Side-chain swaps in a minibinder against 3-dehydroquinate dehydratase

The target is 3-dehydroquinate dehydratase from Rhodanobacteraceae.

Target sequence: MSILIVHGPHAAGHSPTQDLLRQLQQQAHAAGRMLELRTCGDLRDFVVQVCAANSDRTDMVLLDPGDLSPQIRAHPEAGLADALDQLDAPYIEVHEAFGAELERGASIHHAPVATVIINGNIASSYRIGLSIALRQLAADHRRNDGTPVQPNGPQDSEVVPRSSVSG

Starting binder sequence: GFLELIELFIDLFEEFADAGDDQAKIIFNFQDPFDFPDEFDIDDDDYGYYRDDDELVLYHGDMVATKRRKDPNIIEFLFDPASDFRR

Here is the predicted structure of the unmutated complex.
């Protein structure tokens, strides 16, 4: 059970810190998930890592295009849209600027589960994105725990019980 | 259900409450569309509600949740904690 972060380039001082990454790994580990980070220096590398996620049996992708978002719009021939459309795992976009999010419905048909944009704060976007991912995976595990998926209509309204702690 | 989504968003607010000043947007894409009810079963004076032919909007404190009729699978949460003056 693994979560893959695909981490694009950021301006100096805007990259996730080592303390944040350690914090995210601890949070994922507490939920029984492995967290892997792939750092990408350019758009080609970014596309390669998205494509590789299926081979690595990744269960969830956190997609952080960073400074690549304008290049992604300008260069559809790089193939990110096709890579996302072929991705088996759900994904969550994280951004620190409004307008950096990838266009939905233009060339990308596999929509993210969520897009998180905390303006000016990539660390908070990561924390919230990971929280959403872990909640989604916990809900999916309850539905798919060794039982083959059937077209029975999953129970969408179940949530992790909050009150059971104080019981 | 829709109330469970509101509770999730409130929990996420609590996770970054220290950010304080930051504007935030979270866009959820669901497989099944959500309908905003014509009336809410939420007995809380802090909730506001707006509807027209194109969109349904819920207000709670600094949070705005929007569902557009054209994109029924998408709920957009916007958090603006204090001021739009500093865009």

All structures and outcomes described here are computational predictions, and none has been confirmed by experiment.

The first mutant introduces F16A and A24W into the starting binder, which serves as the initial template. F16, in helix 1, rests against target I118 and I128, and A24, in strand 1, also meets I118. With these swaps, the binder may well bind less avidly, according to the prediction. W24 still contacts target I118, but A16 only grazes the two isoleucines, and binder D22 loses its hydrogen bond to target N121. Lost hydrophobic cover at position 16 or crowding at position 24 could be responsible.

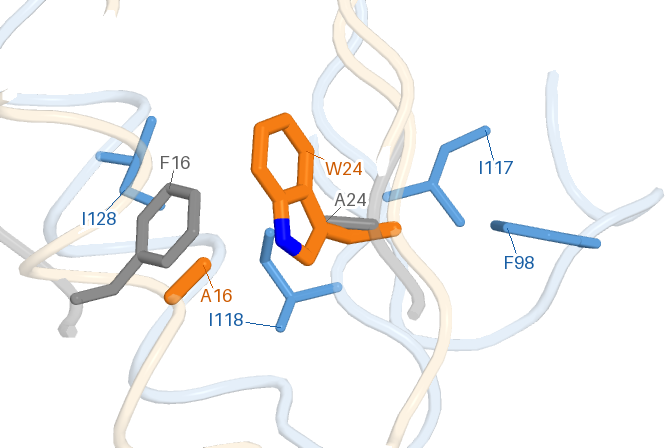
A24W and F16A near target F98, I117, I118 and I128, with old side chains in gray, new ones in orange and target residues in blue. These views use one predicted model apiece and draw its polar contacts as dashes; the discussion ignores those that don't recur across predictions.

The next mutant combines D11E, E15R, A24Q and F28L. In the template, D11 forms a salt bridge with target R135, E15 brushes target S131, A24 meets target I118, and F28 lies against target A114 and I132. Predicted binding goes down sharply. E11 keeps the bridge and adds a hydrogen bond to target S131, R15 reaches target I128, and Q24 stays on I118, but L28 loses I132. Binder D22, Q23 and N29 also lose interactions with target N121, N119 and A111, respectively. A larger, polar residue at position 24 may unsettle the strand, although its effect is not isolated.

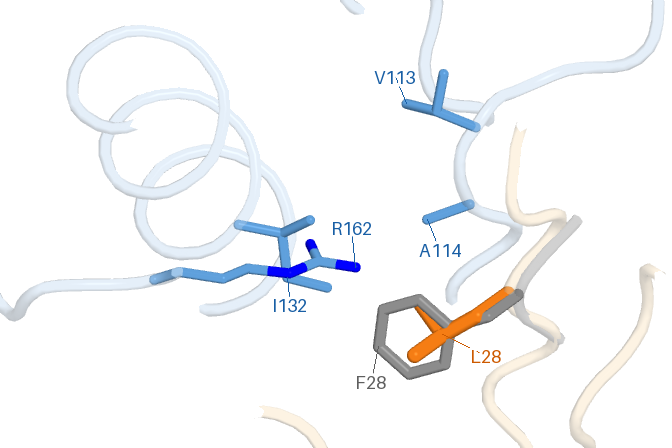
F28L with target V113, A114, I132 and R162.

I27V is paired with D32F. In strand 1, I27 both shares a backbone hydrogen bond with target T115 and packs against it, while the loop residue D32 has no stable target contact. When binding is modelled, the result is a loss relative to the template. V27 keeps the hydrogen bond but not the packing, and F32 finds no partner. The binder shifts, taking its F16 off target I118 and onto R127, and its K25 gains a salt bridge to target E101. Valine may be too short to cover T115, though the loop swap could also contribute.

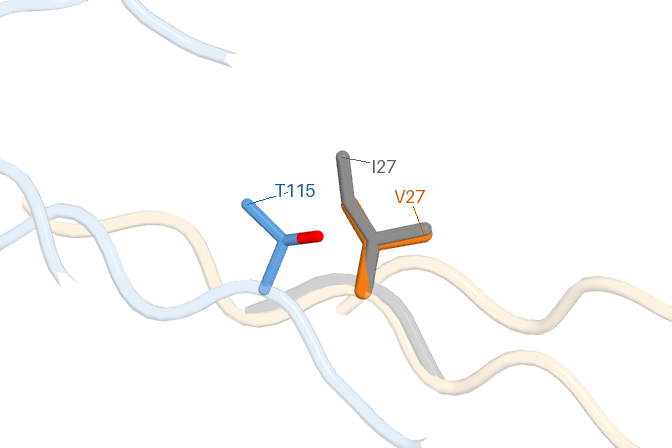
I27V beside target T115.

E4D and R69Q alter a helix 1 residue and a loop residue, neither in steady contact with the target. The pair is predicted to be a large regression from the template. D4 acquires a salt bridge with target R142 and Q69 remains unengaged, so the contacts do not explain the result.

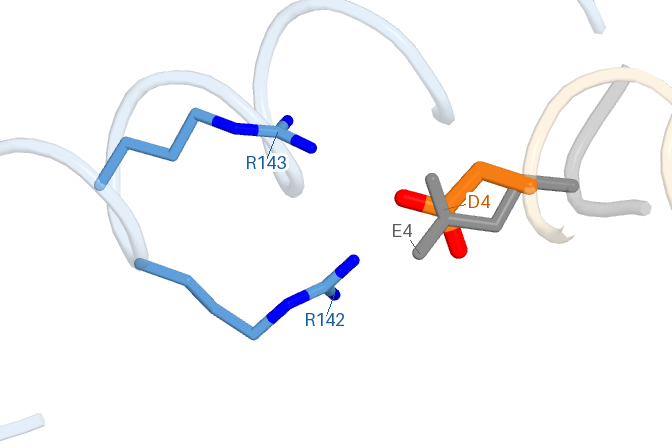
E4D near target R142 and R143, with the old binder superimposed on the new pose.

E15S, A17E, K25R and N29T are made together. In helix 1, E15 brushes target S131 and A17 has no stable partner. In strand 1, K25 lies against target F98 and I117 and pairs with the I117 backbone, while N29 touches target A111 and pairs with the V113 backbone. The set is a predicted gain for binding, and this mutant becomes the template.

Both backbone pairings survive. R25 stays on target F98 and forms a salt bridge with E101. T29 packs against target I108 and A111 and hydrogen-bonds to R104 and the P112 backbone. S15 only grazes target I128, and E17 is unengaged. As the binder resettles, its D21 meets target I118 and hydrogen-bonds to S124 and N121, replacing binder D22 at the latter. The added polar contacts plausibly help, but no single swap can be credited.

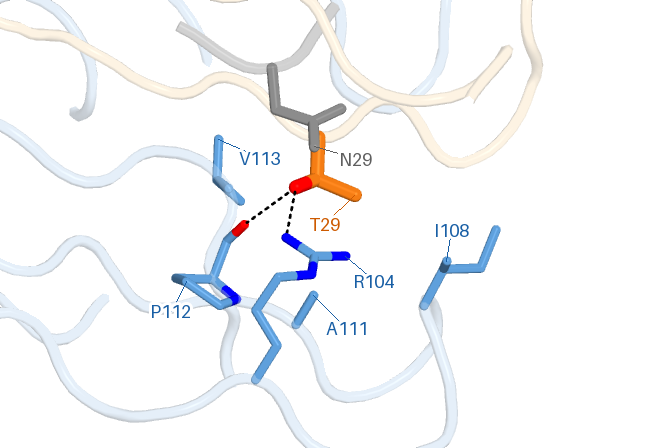
N29T among target R104, I108, A111, P112 and V113.

L5F is combined with Q23S. L5, in helix 1, has no steady contact, whereas the loop residue Q23 leans on target F98 and bonds to the N119 backbone. With these swaps, the binder is expected to bind about as before, and the template is retained. S23 preserves both interactions, suggesting that the long glutamine side chain is dispensable, and F5 stays unengaged. In the shifted pose, binder L12 leaves target I128, and binder D21 leaves target I118 and cedes N121 to binder D22, at no evident net cost.

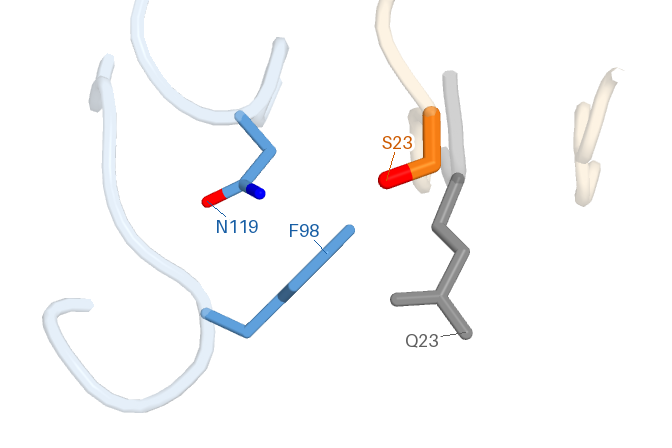
Q23S with target F98 and N119.

Another mutant carries I26G and F34L. I26 sits in the middle of strand 1 against target V116, and the loop residue F34 has no lasting target contact. Computed binding falls steeply. The binder cannot be placed reliably, so no new contacts can be assigned. Glycine removes a hydrophobic side chain and favors strands poorly, which is a plausible cause, but F34L may share the responsibility.

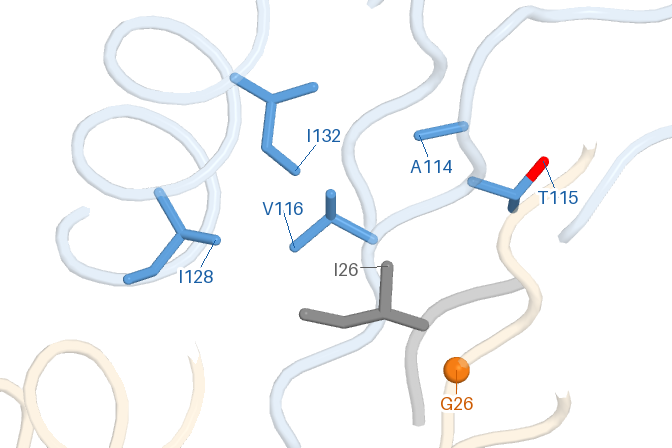
I26G, superimposed on the earlier design's pose, near target A114, T115, V116, I128 and I132.

E14F and Q31M replace an unengaged residue of helix 1 and a loop glutamine that hydrogen-bonds to the backbone of target I108. Modelling of this variant gives a large loss of binding relative to the template. No dependable bound arrangement emerges. Methionine cannot reproduce the amide's hydrogen bond, and phenylalanine replaces a charge with a potentially exposed ring, but whether either matters is unresolved.

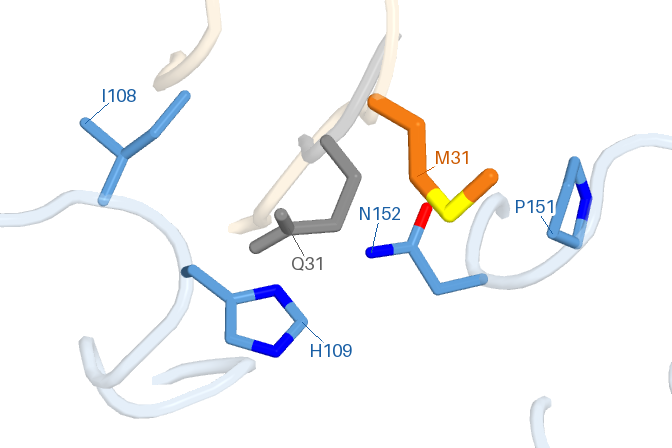
Q31M, overlaid on the earlier design's pose, near target I108, H109, P151 and N152.

D11Q, T29L, F30N and I74Y follow as a group. D11 pairs with target R135, and T29 engages target R104, I108, A111, P112 and V113. F30, in a loop, and I74, in strand 5, lightly touch target I108 and R104, respectively. The prediction is a severe regression from the template, with the binder's position left uncertain. Removing the charge at position 11 and the hydroxyl at position 29 could weaken separate parts of the interface, though the swaps cannot be disentangled.

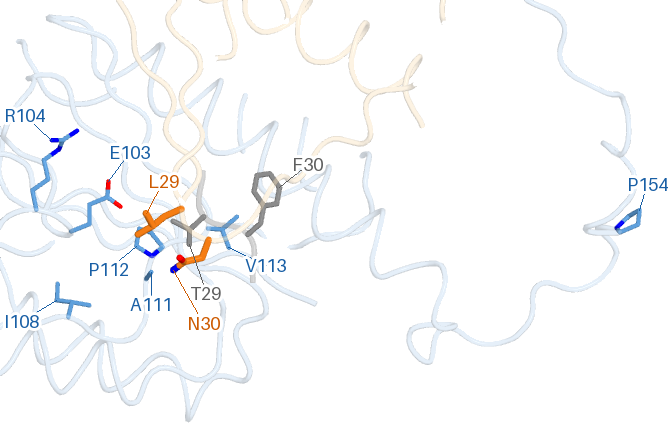
T29L and F30N with target E103, R104, I108, A111, P112, V113 and P154.

L12M and E14M both lie in helix 1, where L12 contacts target I128 and E14 has no steady partner. The pair is a large predicted loss for binding. M12 settles on target I132 instead, M14 stays unengaged, and the binder moves so that its D21 loses target I118, N121 and S124. Flexible methionine may seat the helix differently and draw the following loop away, although an effect of E14M is not excluded.

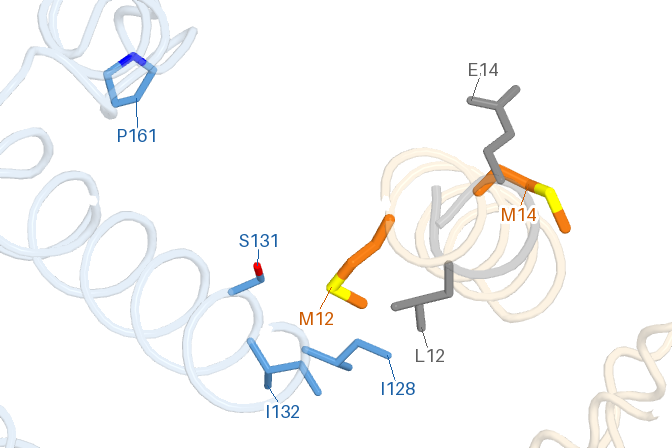
L12M and E14M near target I128, S131, I132 and P161.

A24R and F28Y change strand 1, where A24 faces target I118 and F28 faces target A114 and I132. With both swaps, the binder is predicted to bind far less avidly, and no trustworthy pose is obtained. These target residues are nonpolar and probably accommodate a charged arginine or a tyrosine hydroxyl poorly. The earlier losses involving A24W and A24Q are also consistent with limited room at position 24.

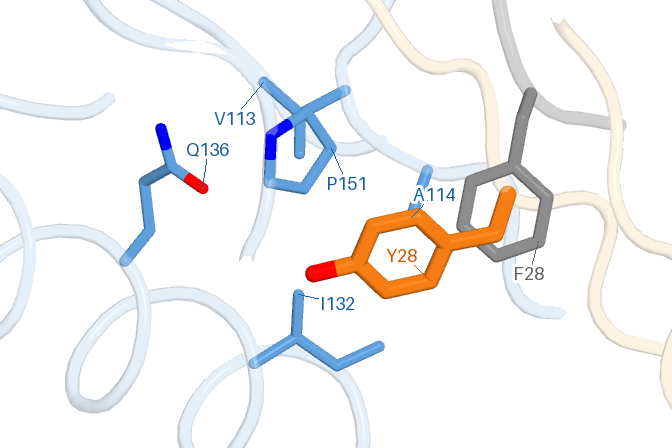
F28Y with target V113, A114, I132, Q136 and P151.

L5F returns alongside I27N. L5 has no steady target contact, while I27 lies against target T115 and pairs with its backbone. Predicted binding drops markedly, and the complex is too uncertain for contacts to be read. Because L5F is tolerated alongside Q23S, I27N is the likelier cause. Asparagine is polar and less suited to a strand than isoleucine and, like valine, may cover T115 inadequately.

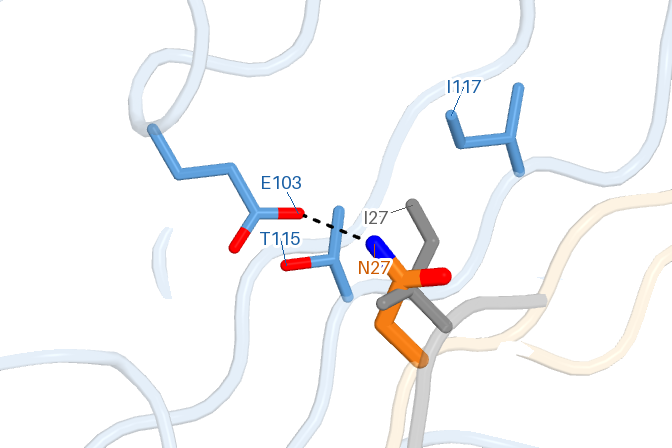
I27N near target E103, T115 and I117.

F16Y is paired with T29A. F16 rests on target I118, and T29 contacts target R104, I108, A111, P112 and V113. When binding is computed, the result is a large loss relative to the template. Y16 has no stable contact, and A29 retains only the backbone bond to V113. The contacts of binder L12, D21 and D22 change as they do in the neutral L5F and Q23S mutant, which points toward the swapped sites themselves. The tyrosine hydroxyl may suit the nonpolar surface poorly, and alanine lacks threonine's branching and hydroxyl.

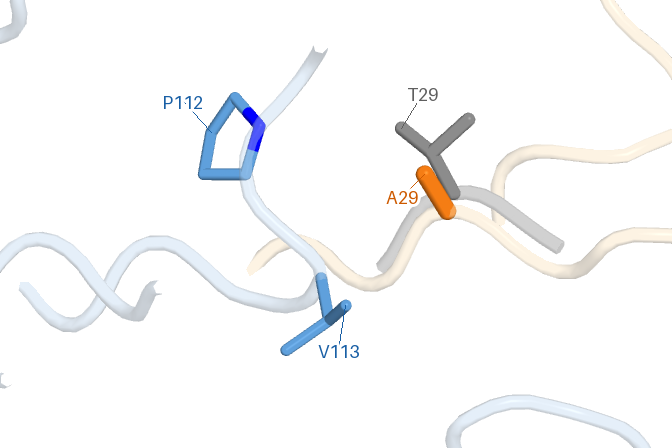
T29A beside target P112 and V113, with the old binder superimposed on the new pose.

D11E and E14P alter helix 1, where D11 bridges to target R135 and E14 is unengaged. The mutant is a predicted regression from the template. E11 preserves the salt bridge and P14 makes no steady contact, but the pose moves, and binder L12, D21 and D22 lose interactions with target I128, S124 and N119, respectively. Proline lacks the backbone amide hydrogen that a helix uses, so helix distortion is the likely explanation.

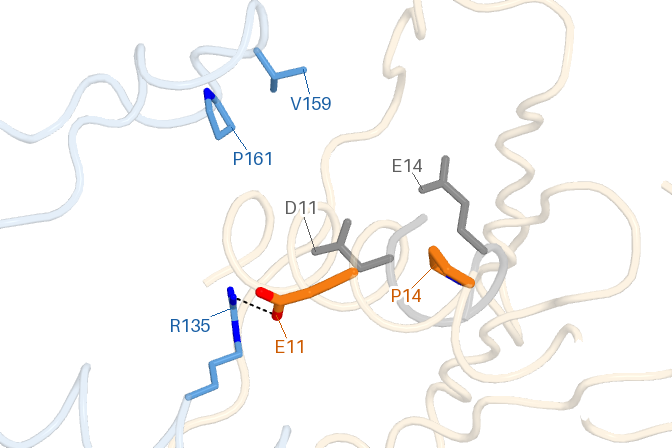
D11E and E14P with target R135, V159 and P161.

Q23Y and F34L are both loop swaps. Q23 touches target F98 and bonds to the N119 backbone, whereas F34 has no stable partner. Together they are a large loss for modelled binding. Y23 keeps both interactions and L34 gains none, yet the binder shifts, its L12 leaves target I128, and its D22 and T29 lose hydrogen bonds to target N119 and R104. Tyrosine may be too bulky here. Alternatively, F34 may support the binder's own fold, since F34L also accompanies the loss seen with I26G.

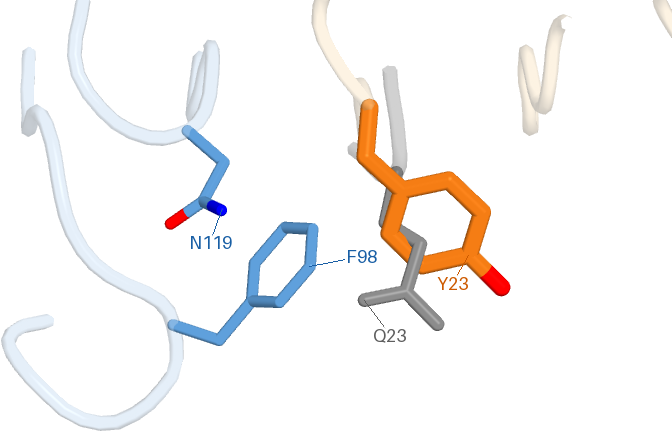
Q23Y beside target F98 and N119.

D21A, F28L, Q31N and I74V are introduced together. D21 engages target I118, N121 and S124, F28 lies on target A114 and I132, Q31 bonds to the target I108 backbone, and I74 grazes target R104. With this set, the binder is expected to bind far less avidly. A21 only brushes I118, L28 keeps A114 alone, and N31 and V74 have no steady contact. In the altered pose, binder T29 loses target R104 and A111, and binder N73 loses target I108. Removal of the D21 hydrogen bonds is a plausible contributor, though it is not tested alone.

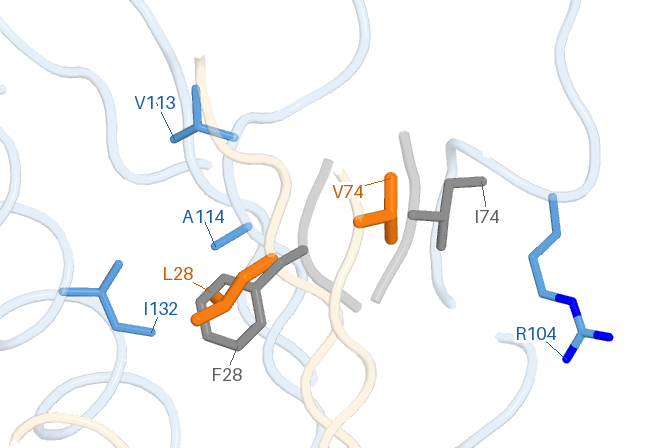
F28L and I74V with target R104, V113, A114 and I132.

I26L is combined with D32V. I26 contacts target V116, and D32 has no lasting partner. Predicted binding goes down greatly, and the binder has no well-defined placement. Taken with I26G, this suggests that position 26 needs the beta-branched shape of isoleucine as well as its hydrophobicity. However, both mutants that make position 32 hydrophobic also fare poorly, so D32V may contribute.

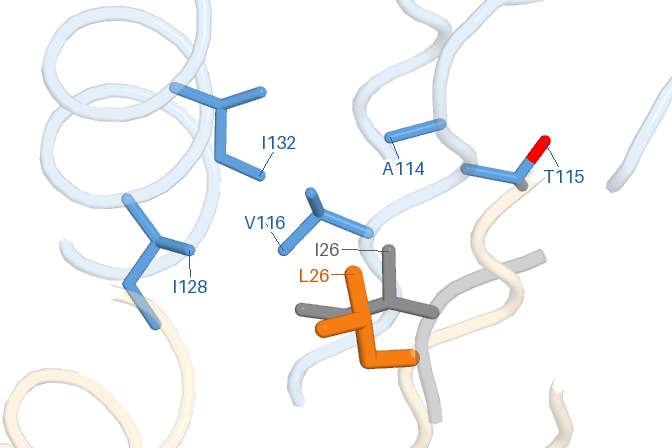
I26L among target A114, T115, V116, I128 and I132.

D11E and F28L are now made as a pair on their own. D11 forms the salt bridge with target R135, and F28 rests against target A114 and I132. Modelling gives a gain in binding over the template, and both swaps are kept. E11 retains the bridge and adds a hydrogen bond to target S131, probably through its longer reach, while L28 covers both A114 and I132. The pose shifts, with binder T29 releasing target R104 and A111 and binder Q31 releasing target I108, so those contacts appear dispensable.

Neither swap can be credited alone. Each also occurs in losing mutants, where L28 misses target I132, so their effects probably depend on the accompanying residues.

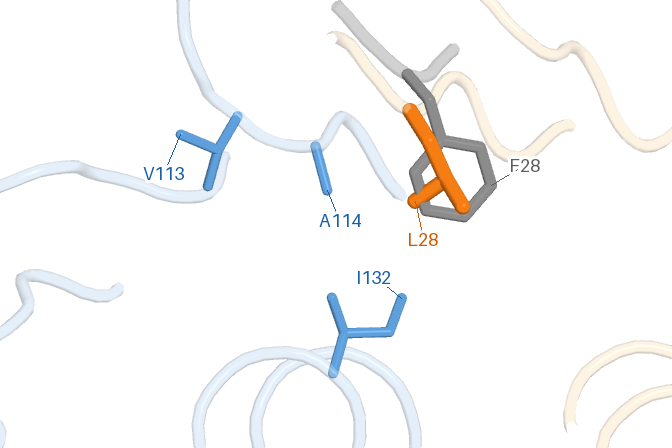
F28L with target V113, A114 and I132.

This mutant is the best design overall, carrying D11E, E15S, A17E, K25R, F28L and N29T. It is predicted to bind far better than the starting binder, and its interface is modelled with confidence.

Final binder sequence: GFLELIELFIELFESFEDAGDDQARIILTFQDPFDFPDEFDIDDDDYGYYRDDDELVLYHGDMVATKRRKDPNIIEFLFDPASDFRR

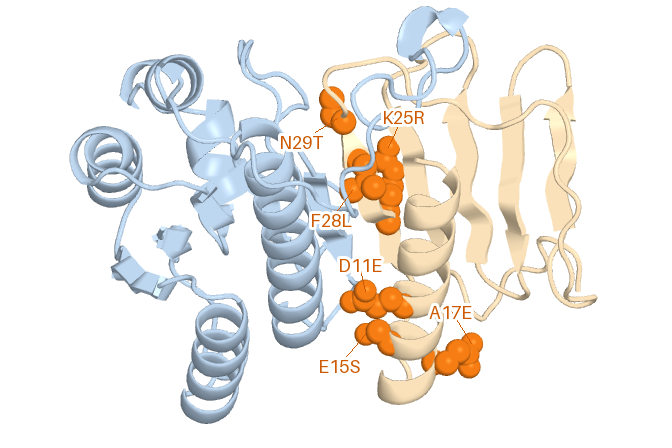
The whole final complex, with the target in pale blue, the binder in pale orange and side chains that differ from the start as orange spheres.

The predictions favor a binder that pairs edge to edge with the target's strand and its flanking loops, through backbone hydrogen bonds from binder positions 23, 25, 27 and 29 to target N119, I117, T115 and V113. Along this segment, they favor a small alanine at 24 against target I118, isoleucines at 26 and 27 against target V116 and T115, and a nonpolar residue such as leucine at 28 against target A114 and I132. Arginine at 25, over target F98, and threonine at 29 belong to a favorable combination, and position 23 accepts glutamine or serine.

Beside the strand, the favored binder covers target I118 and I128 with hydrophobic L12 and F16 and rests L8 on target R135. It also offers acidic side chains, E11 to target S131 and R135 and D21 to target N121 and S124. The predictions disfavor mutants with bulk at 24, glycine or leucine at 26, a shorter or polar residue at 27, tyrosine at 16 or 28, alanine at 16 or 21, or proline in helix 1. Swaps at positions without steady target contact, such as 4, 14, 34 and 69, cannot be assumed harmless. Because every mutant carries several swaps, these preferences for individual positions remain inferences.